The target was the UPF0125 protein C8261_03070 from Pseudomonadota, possibly a single domain of it, and the starting design was a 67-residue helical minibinder.

Target: MRVGVAYADGGRQVWLRVDVADGATALDAIERSGLLDMYPTIDLETQKVGVFGKVVQLDTALQPGDRVEVYRAIICDPTQVPRRDSDDED

Starting design: MTDLDKLYVLLFRAEMILAERYRRNGGEVDYRALWNELNRIADSYGLSEAGRRYFNREVREMFRLYQ

The binder's first helix lay across the target's strands and loops, with Phe12 against target Ala6, Tyr7, Ala8, Glu69 and Tyr71. Its third helix reached target Gly11, Arg72 and Ile74. All structures and binding effects described here were computed, not measured.

## Design 1: Asp5Glu, Glu28Arg

Binder Asp5 formed a salt bridge with target Lys48 and touched Val55, while Glu28 sat in a loop without steady target contact. The prediction was essentially unchanged. Neither new residue held a contact, so the Lys48 bridge seemed dispensable here. The starting design remained the baseline.

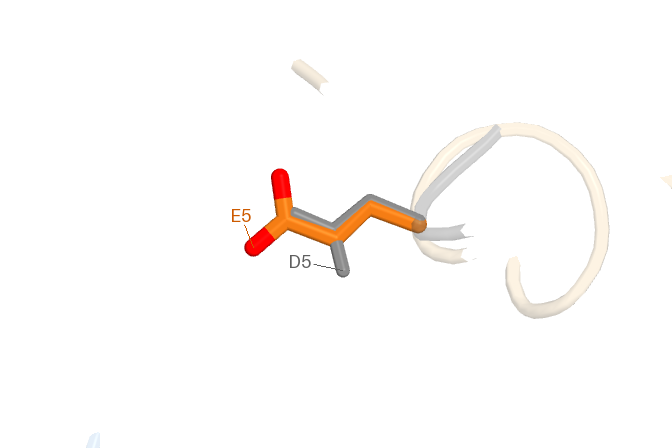
Asp5Glu, with no target residue near enough to draw; close-ups show old side chains gray, new ones orange and target residues blue. Dashes in these pictures mark polar contacts in a single prediction; some don't hold up in repeat predictions, and the text doesn't count them.

## Design 2: Glu28Ile, Asn39Gln, Glu49Pro

These binder positions, in a loop and the second and third helices, had no steady target contacts. The design came out level in silico and was not kept. The replacements also stayed clear of the target.

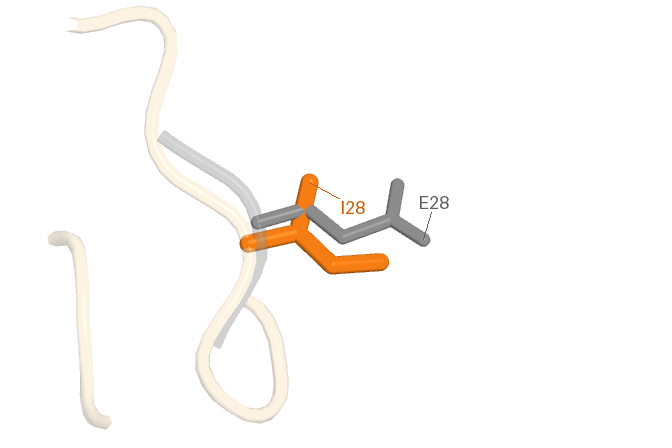
Glu28Ile, with no target residue near enough to draw.

## Design 3: Tyr8Met, Leu65Ile

Binder Tyr8 lay against target Lys48, Tyr71, Ala73 and Ile74, and Leu65, in the third helix, grazed Gly10. The pair came out ahead in the prediction and became the baseline. Met8 kept those partners except Ala73, Ile65 settled against Gly10, and binder Met16 reached target Ala6. A flexible chain may have fitted position 8 better than a ring, though either swap could have helped.

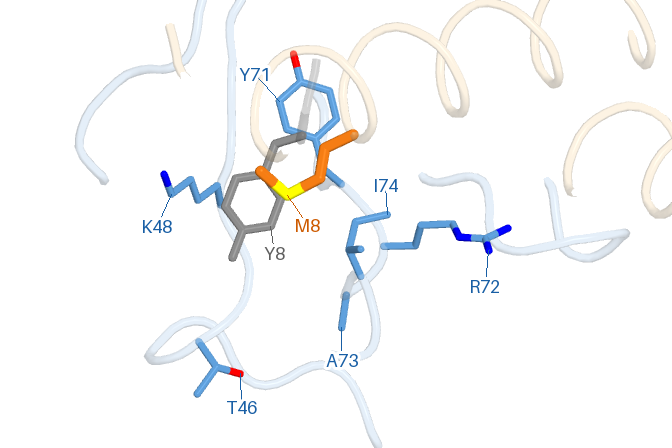
Tyr8Met beside target Lys48, Tyr71, Ala73 and Ile74.

## Design 4: Phe12Trp, Arg53His

Binder Phe12 rested on the target's strands, whereas Arg53 had no steady partner. The predicted effect was negative. His53 made no contact, and Trp12 lost target Tyr7 and Ala8, suggesting that the larger ring sat poorly there.

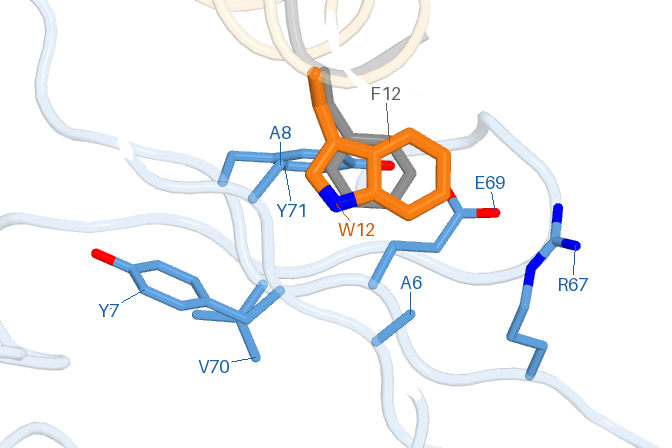
Phe12Trp among target Ala6, Tyr7, Ala8, Glu69 and Tyr71.

## Design 5: Met8Tyr, Ala19Phe

Binder Met8 touched target Lys48, Tyr71 and Ile74, and Ala19 touched Gln13. This design underperformed in silico. Both rings kept the same partners, but binder Met16 lost target Ala6. The result fitted a preference for methionine over tyrosine, although Phe19 may have contributed.

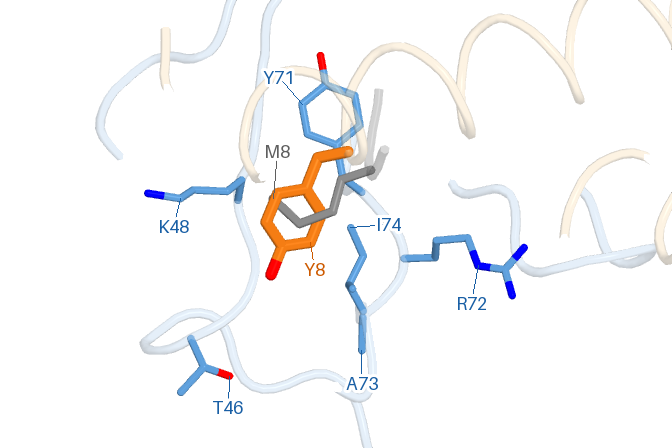
Met8Tyr near target Lys48, Tyr71 and Ile74.

## Design 6: Asp5Ser, Leu11Phe

Binder Asp5 paired with target Lys48, and Leu11 brushed Arg72 and Ile74. The swaps were predicted to weaken binding. Ser5 lost its contacts, while Phe11 leaned on Ile74. Since Design 1 had tolerated losing the salt bridge, the bulkier Phe11 or the loss of negative charge was a likelier cause.

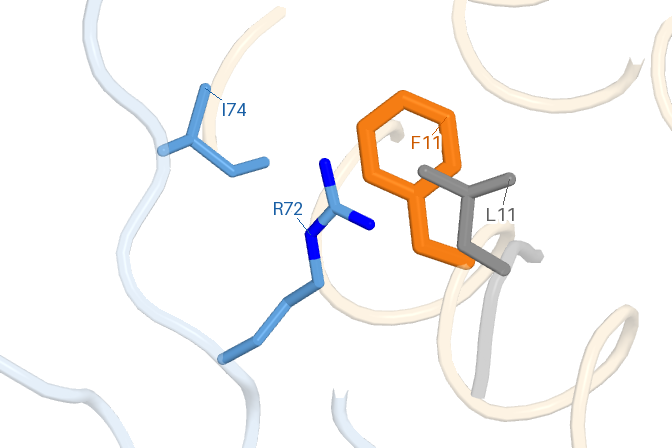
Leu11Phe beside target Arg72 and Ile74.

## Design 7: Val9Ile, Tyr66Phe

Binder Val9 sat against target Gly53 and Tyr71, and Tyr66 against Gly11. The design came out behind in the prediction. Ile9 kept its partners, Phe66 shifted to Gln13, and binder Asp5 lost target Val55. Extra bulk at position 9 or the missing hydroxyl at 66 may have disturbed the fit.

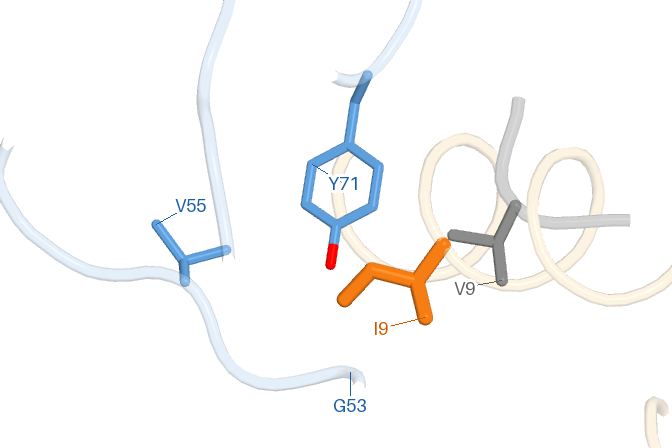
Val9Ile with target Gly53, Val55 and Tyr71.

## Design 8: Val9Arg, Arg23Ala

Binder Val9 again started against target Gly53 and Tyr71, while Arg23 only skimmed Gln13. The predicted effect was strongly negative, and the binder could not be placed reliably. Putting a long, charged chain into valine's small space was a plausible but unproven cause.

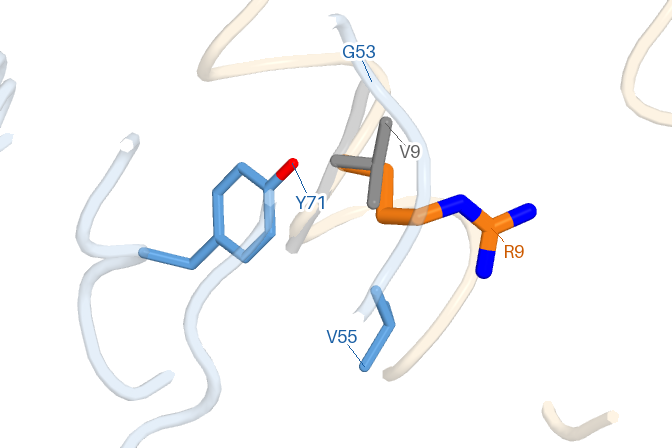
Val9Arg near target Gly53, Val55 and Tyr71.

## Design 9: Phe12Leu, Glu58Ala

Binder Phe12 covered the strand surface, and Glu58 formed a salt bridge with target Arg72. Predicted binding weakened. Leu12 no longer reached target Ala6, and Ala58 could not pair with Arg72. Either loss could have mattered, but designs with larger and smaller residues at position 12 had now both fallen behind.

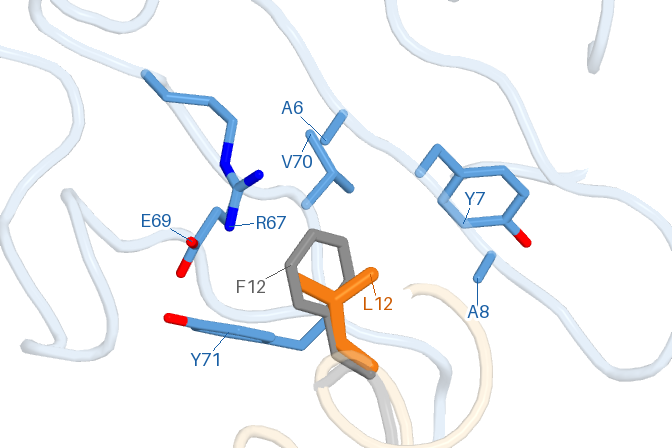
Phe12Leu among target Ala6, Tyr7, Ala8, Glu69 and Tyr71.

## Design 10: Glu15Asp, Arg57Lys

Binder Glu15 hydrogen-bonded to the backbone of target Gly10 and Gly11, while Arg57 had no steady contact. The design underperformed the baseline in silico. Lys57 remained free, and Asp15 traded the Gly11 bond for one to Gln13. The shorter acid probably spanned the glycine loop less well.

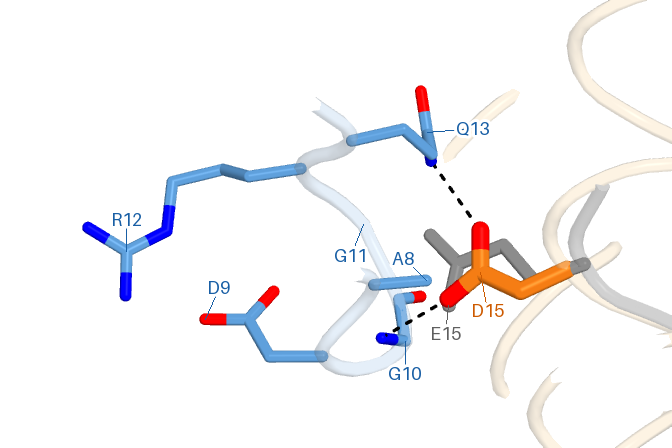
Glu15Asp at the target segment from Ala8 to Gln13.

## Design 11: Leu4Ile, Ala50Arg

Binder Leu4 lightly touched target Ile74, and Ala50, in the third helix, had no steady partner. The predicted effect was neutral, so the baseline stood. Ile4 rested on Ile74 and Arg50 grazed Gln80, apparently too little to matter.

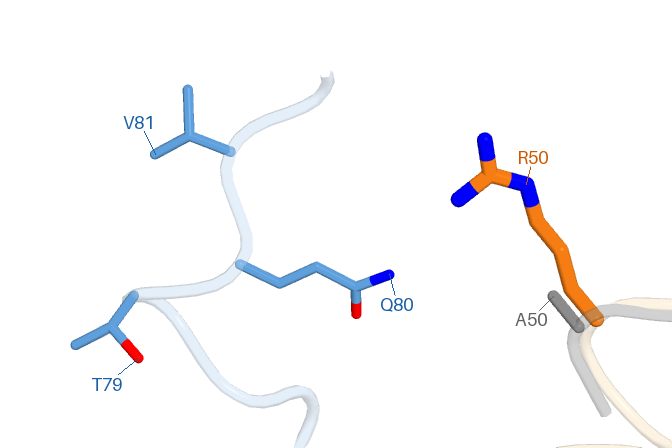
Ala50Arg near target Thr79, Gln80 and Val81.

## Design 12: Asp3Glu, Met8Arg, Ile17Met

Of these first-helix residues, only Met8 held target contacts, with Lys48, Tyr71 and Ile74. The design came out far ahead in the prediction and became the baseline.

Glu3 and Met17 stayed off the target. Arg8 kept methionine's partners despite bringing its positive charge near Lys48. Binder Phe12 gained target Arg67, and binder Glu15 gained a salt bridge to Arg72. Arginine's long stem may have preserved packing while the helix settled differently, but its own contacts did not explain the gain.

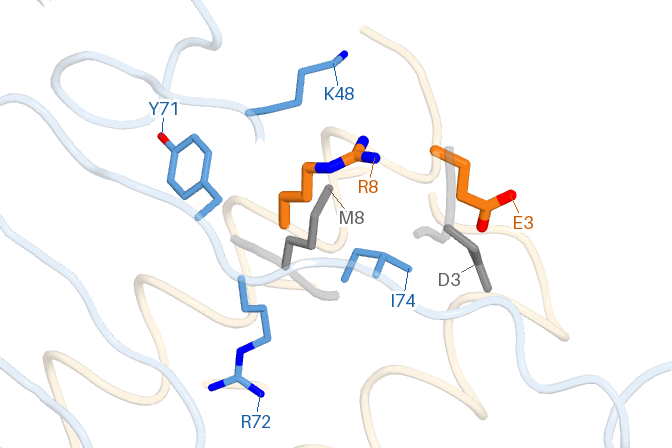
Met8Arg and Asp3Glu, with target Lys48, Tyr71, Arg72 and Ile74.

## Design 13: Leu4Asp, Leu11Asp, Glu58Asp

Binder Leu4 brushed target Ile74, Leu11 lay against Arg72, and Glu58 paired with that arginine. The swaps were predicted to weaken binding greatly. Asp11 formed a salt bridge with Arg72, but binder Glu15 and Asp58 lacked theirs. Asp4 put a charge against hydrophobic Ile74, which binder Tyr54 no longer touched. The new ion pair probably could not repay these losses.

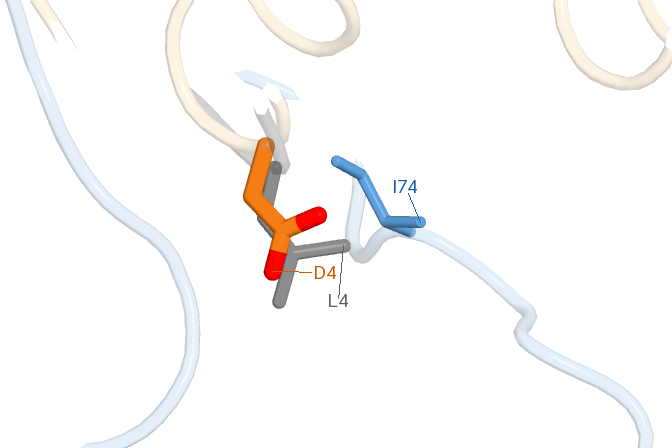
Leu4Asp beside target Ile74.

## Design 14: Glu28Lys, Ala50Tyr

Binder Glu28 had no steady contact, and Ala50 just reached target Gln80. The pair outperformed the baseline in silico and replaced it. Tyr50 packed against Gln80, and binder Leu7 gained target Ile74. Lys28 stayed free, so the ring's broad face was the likelier contributor, though it was not tested alone.

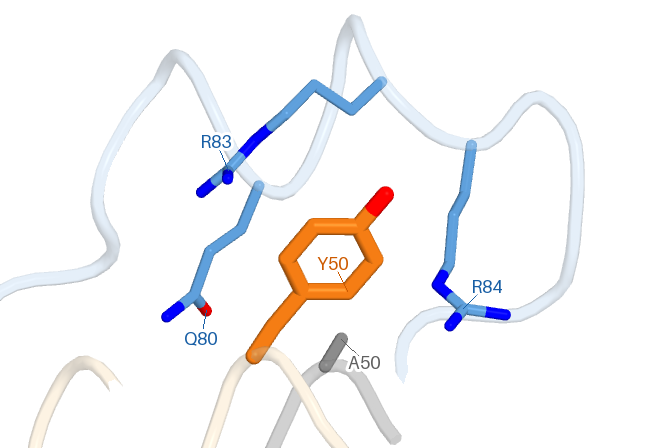
Ala50Tyr near target Gln80, Arg83 and Arg84.

## Design 15: Leu4Tyr, Arg8Leu, Tyr50His

Binder Leu4 touched target Ile74, Arg8 lay along Lys48, Tyr71 and Ile74, and Tyr50 met Gln80. The design came out far behind in the prediction. Tyr4 and Leu8 kept their partners, but His50 lost Gln80, binder Leu11 lost Arg72, and binder Phe12 lost Arg67. Packing appeared to loosen at several sites, with no single swap clearly responsible.

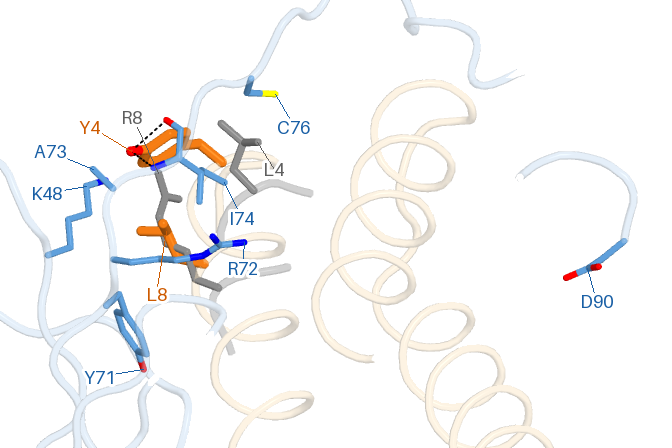
Arg8Leu and Leu4Tyr, with target Lys48, Tyr71, Ala73 and Ile74.

## Design 16: Met1Gln, Thr2His, Arg8Met

Binder Met1 skimmed target Gly53, Thr2 was free, and Arg8 lay along Lys48, Tyr71 and Ile74. The predicted effect was sharply negative. Gln1 grazed Lys48, His2 stayed free, and Met8 kept arginine's partners. Binder Glu58 regained its bridge to target Arg72, but Phe12 again lost target Arg67. That contact had come and gone with Arg8, suggesting that arginine helped seat the helix.

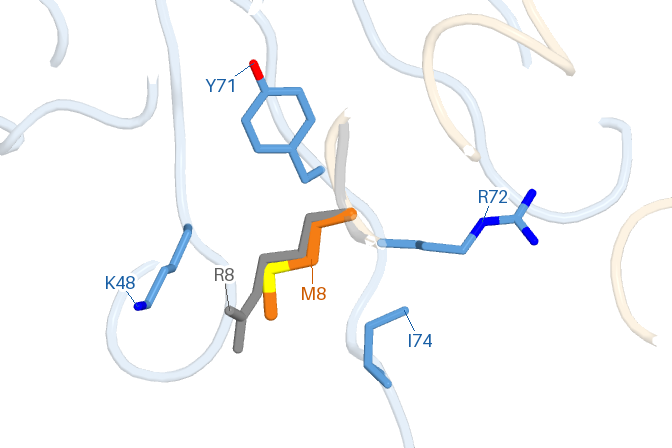
Arg8Met beside target Lys48, Tyr71, Arg72 and Ile74.

## The final design

Design 14 was the best overall, far ahead of the start in the prediction and with a confidently modelled interface. It carried Asp3Glu, Tyr8Arg, Ile17Met, Glu28Lys, Ala50Tyr and Leu65Ile.

Final design: MTELDKLRVLLFRAEMMLAERYRRNGGKVDYRALWNELNRIADSYGLSEYGRRYFNREVREMFRIYQ

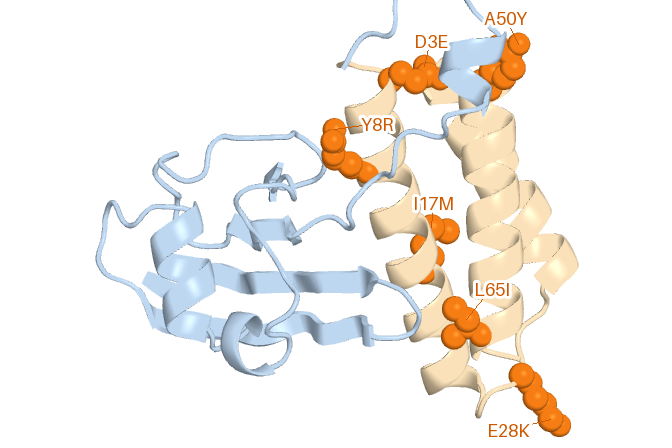
The final complex, with the target pale blue, the binder pale orange and side chains differing from the start as orange spheres.

## What this target wants

Because swaps came in groups, each preference was an inference. The predictions favored a first helix with Phe12 on the target's strands, a small Val9 against Gly53 and Tyr71, and Glu15 reaching the Gly10 and Gly11 backbone and Arg72. At binder position 8, they favored arginine despite nearby target Lys48. Hydrophobic binder residues at 4, 7 and 54 covered target Ile74, and Leu11 lay against Arg72. On the third helix, the favored designs placed Tyr50 against target Gln80, and Ile65 and Tyr66 against the glycine loop.

The predictions argued against resizing binder Phe12, enlarging or charging Val9, shortening Glu15, replacing Arg8 with a hydrophobic residue, and putting aspartates at 4 and 11. Overall, they favored close packing and side chains of the right length more than any single salt bridge.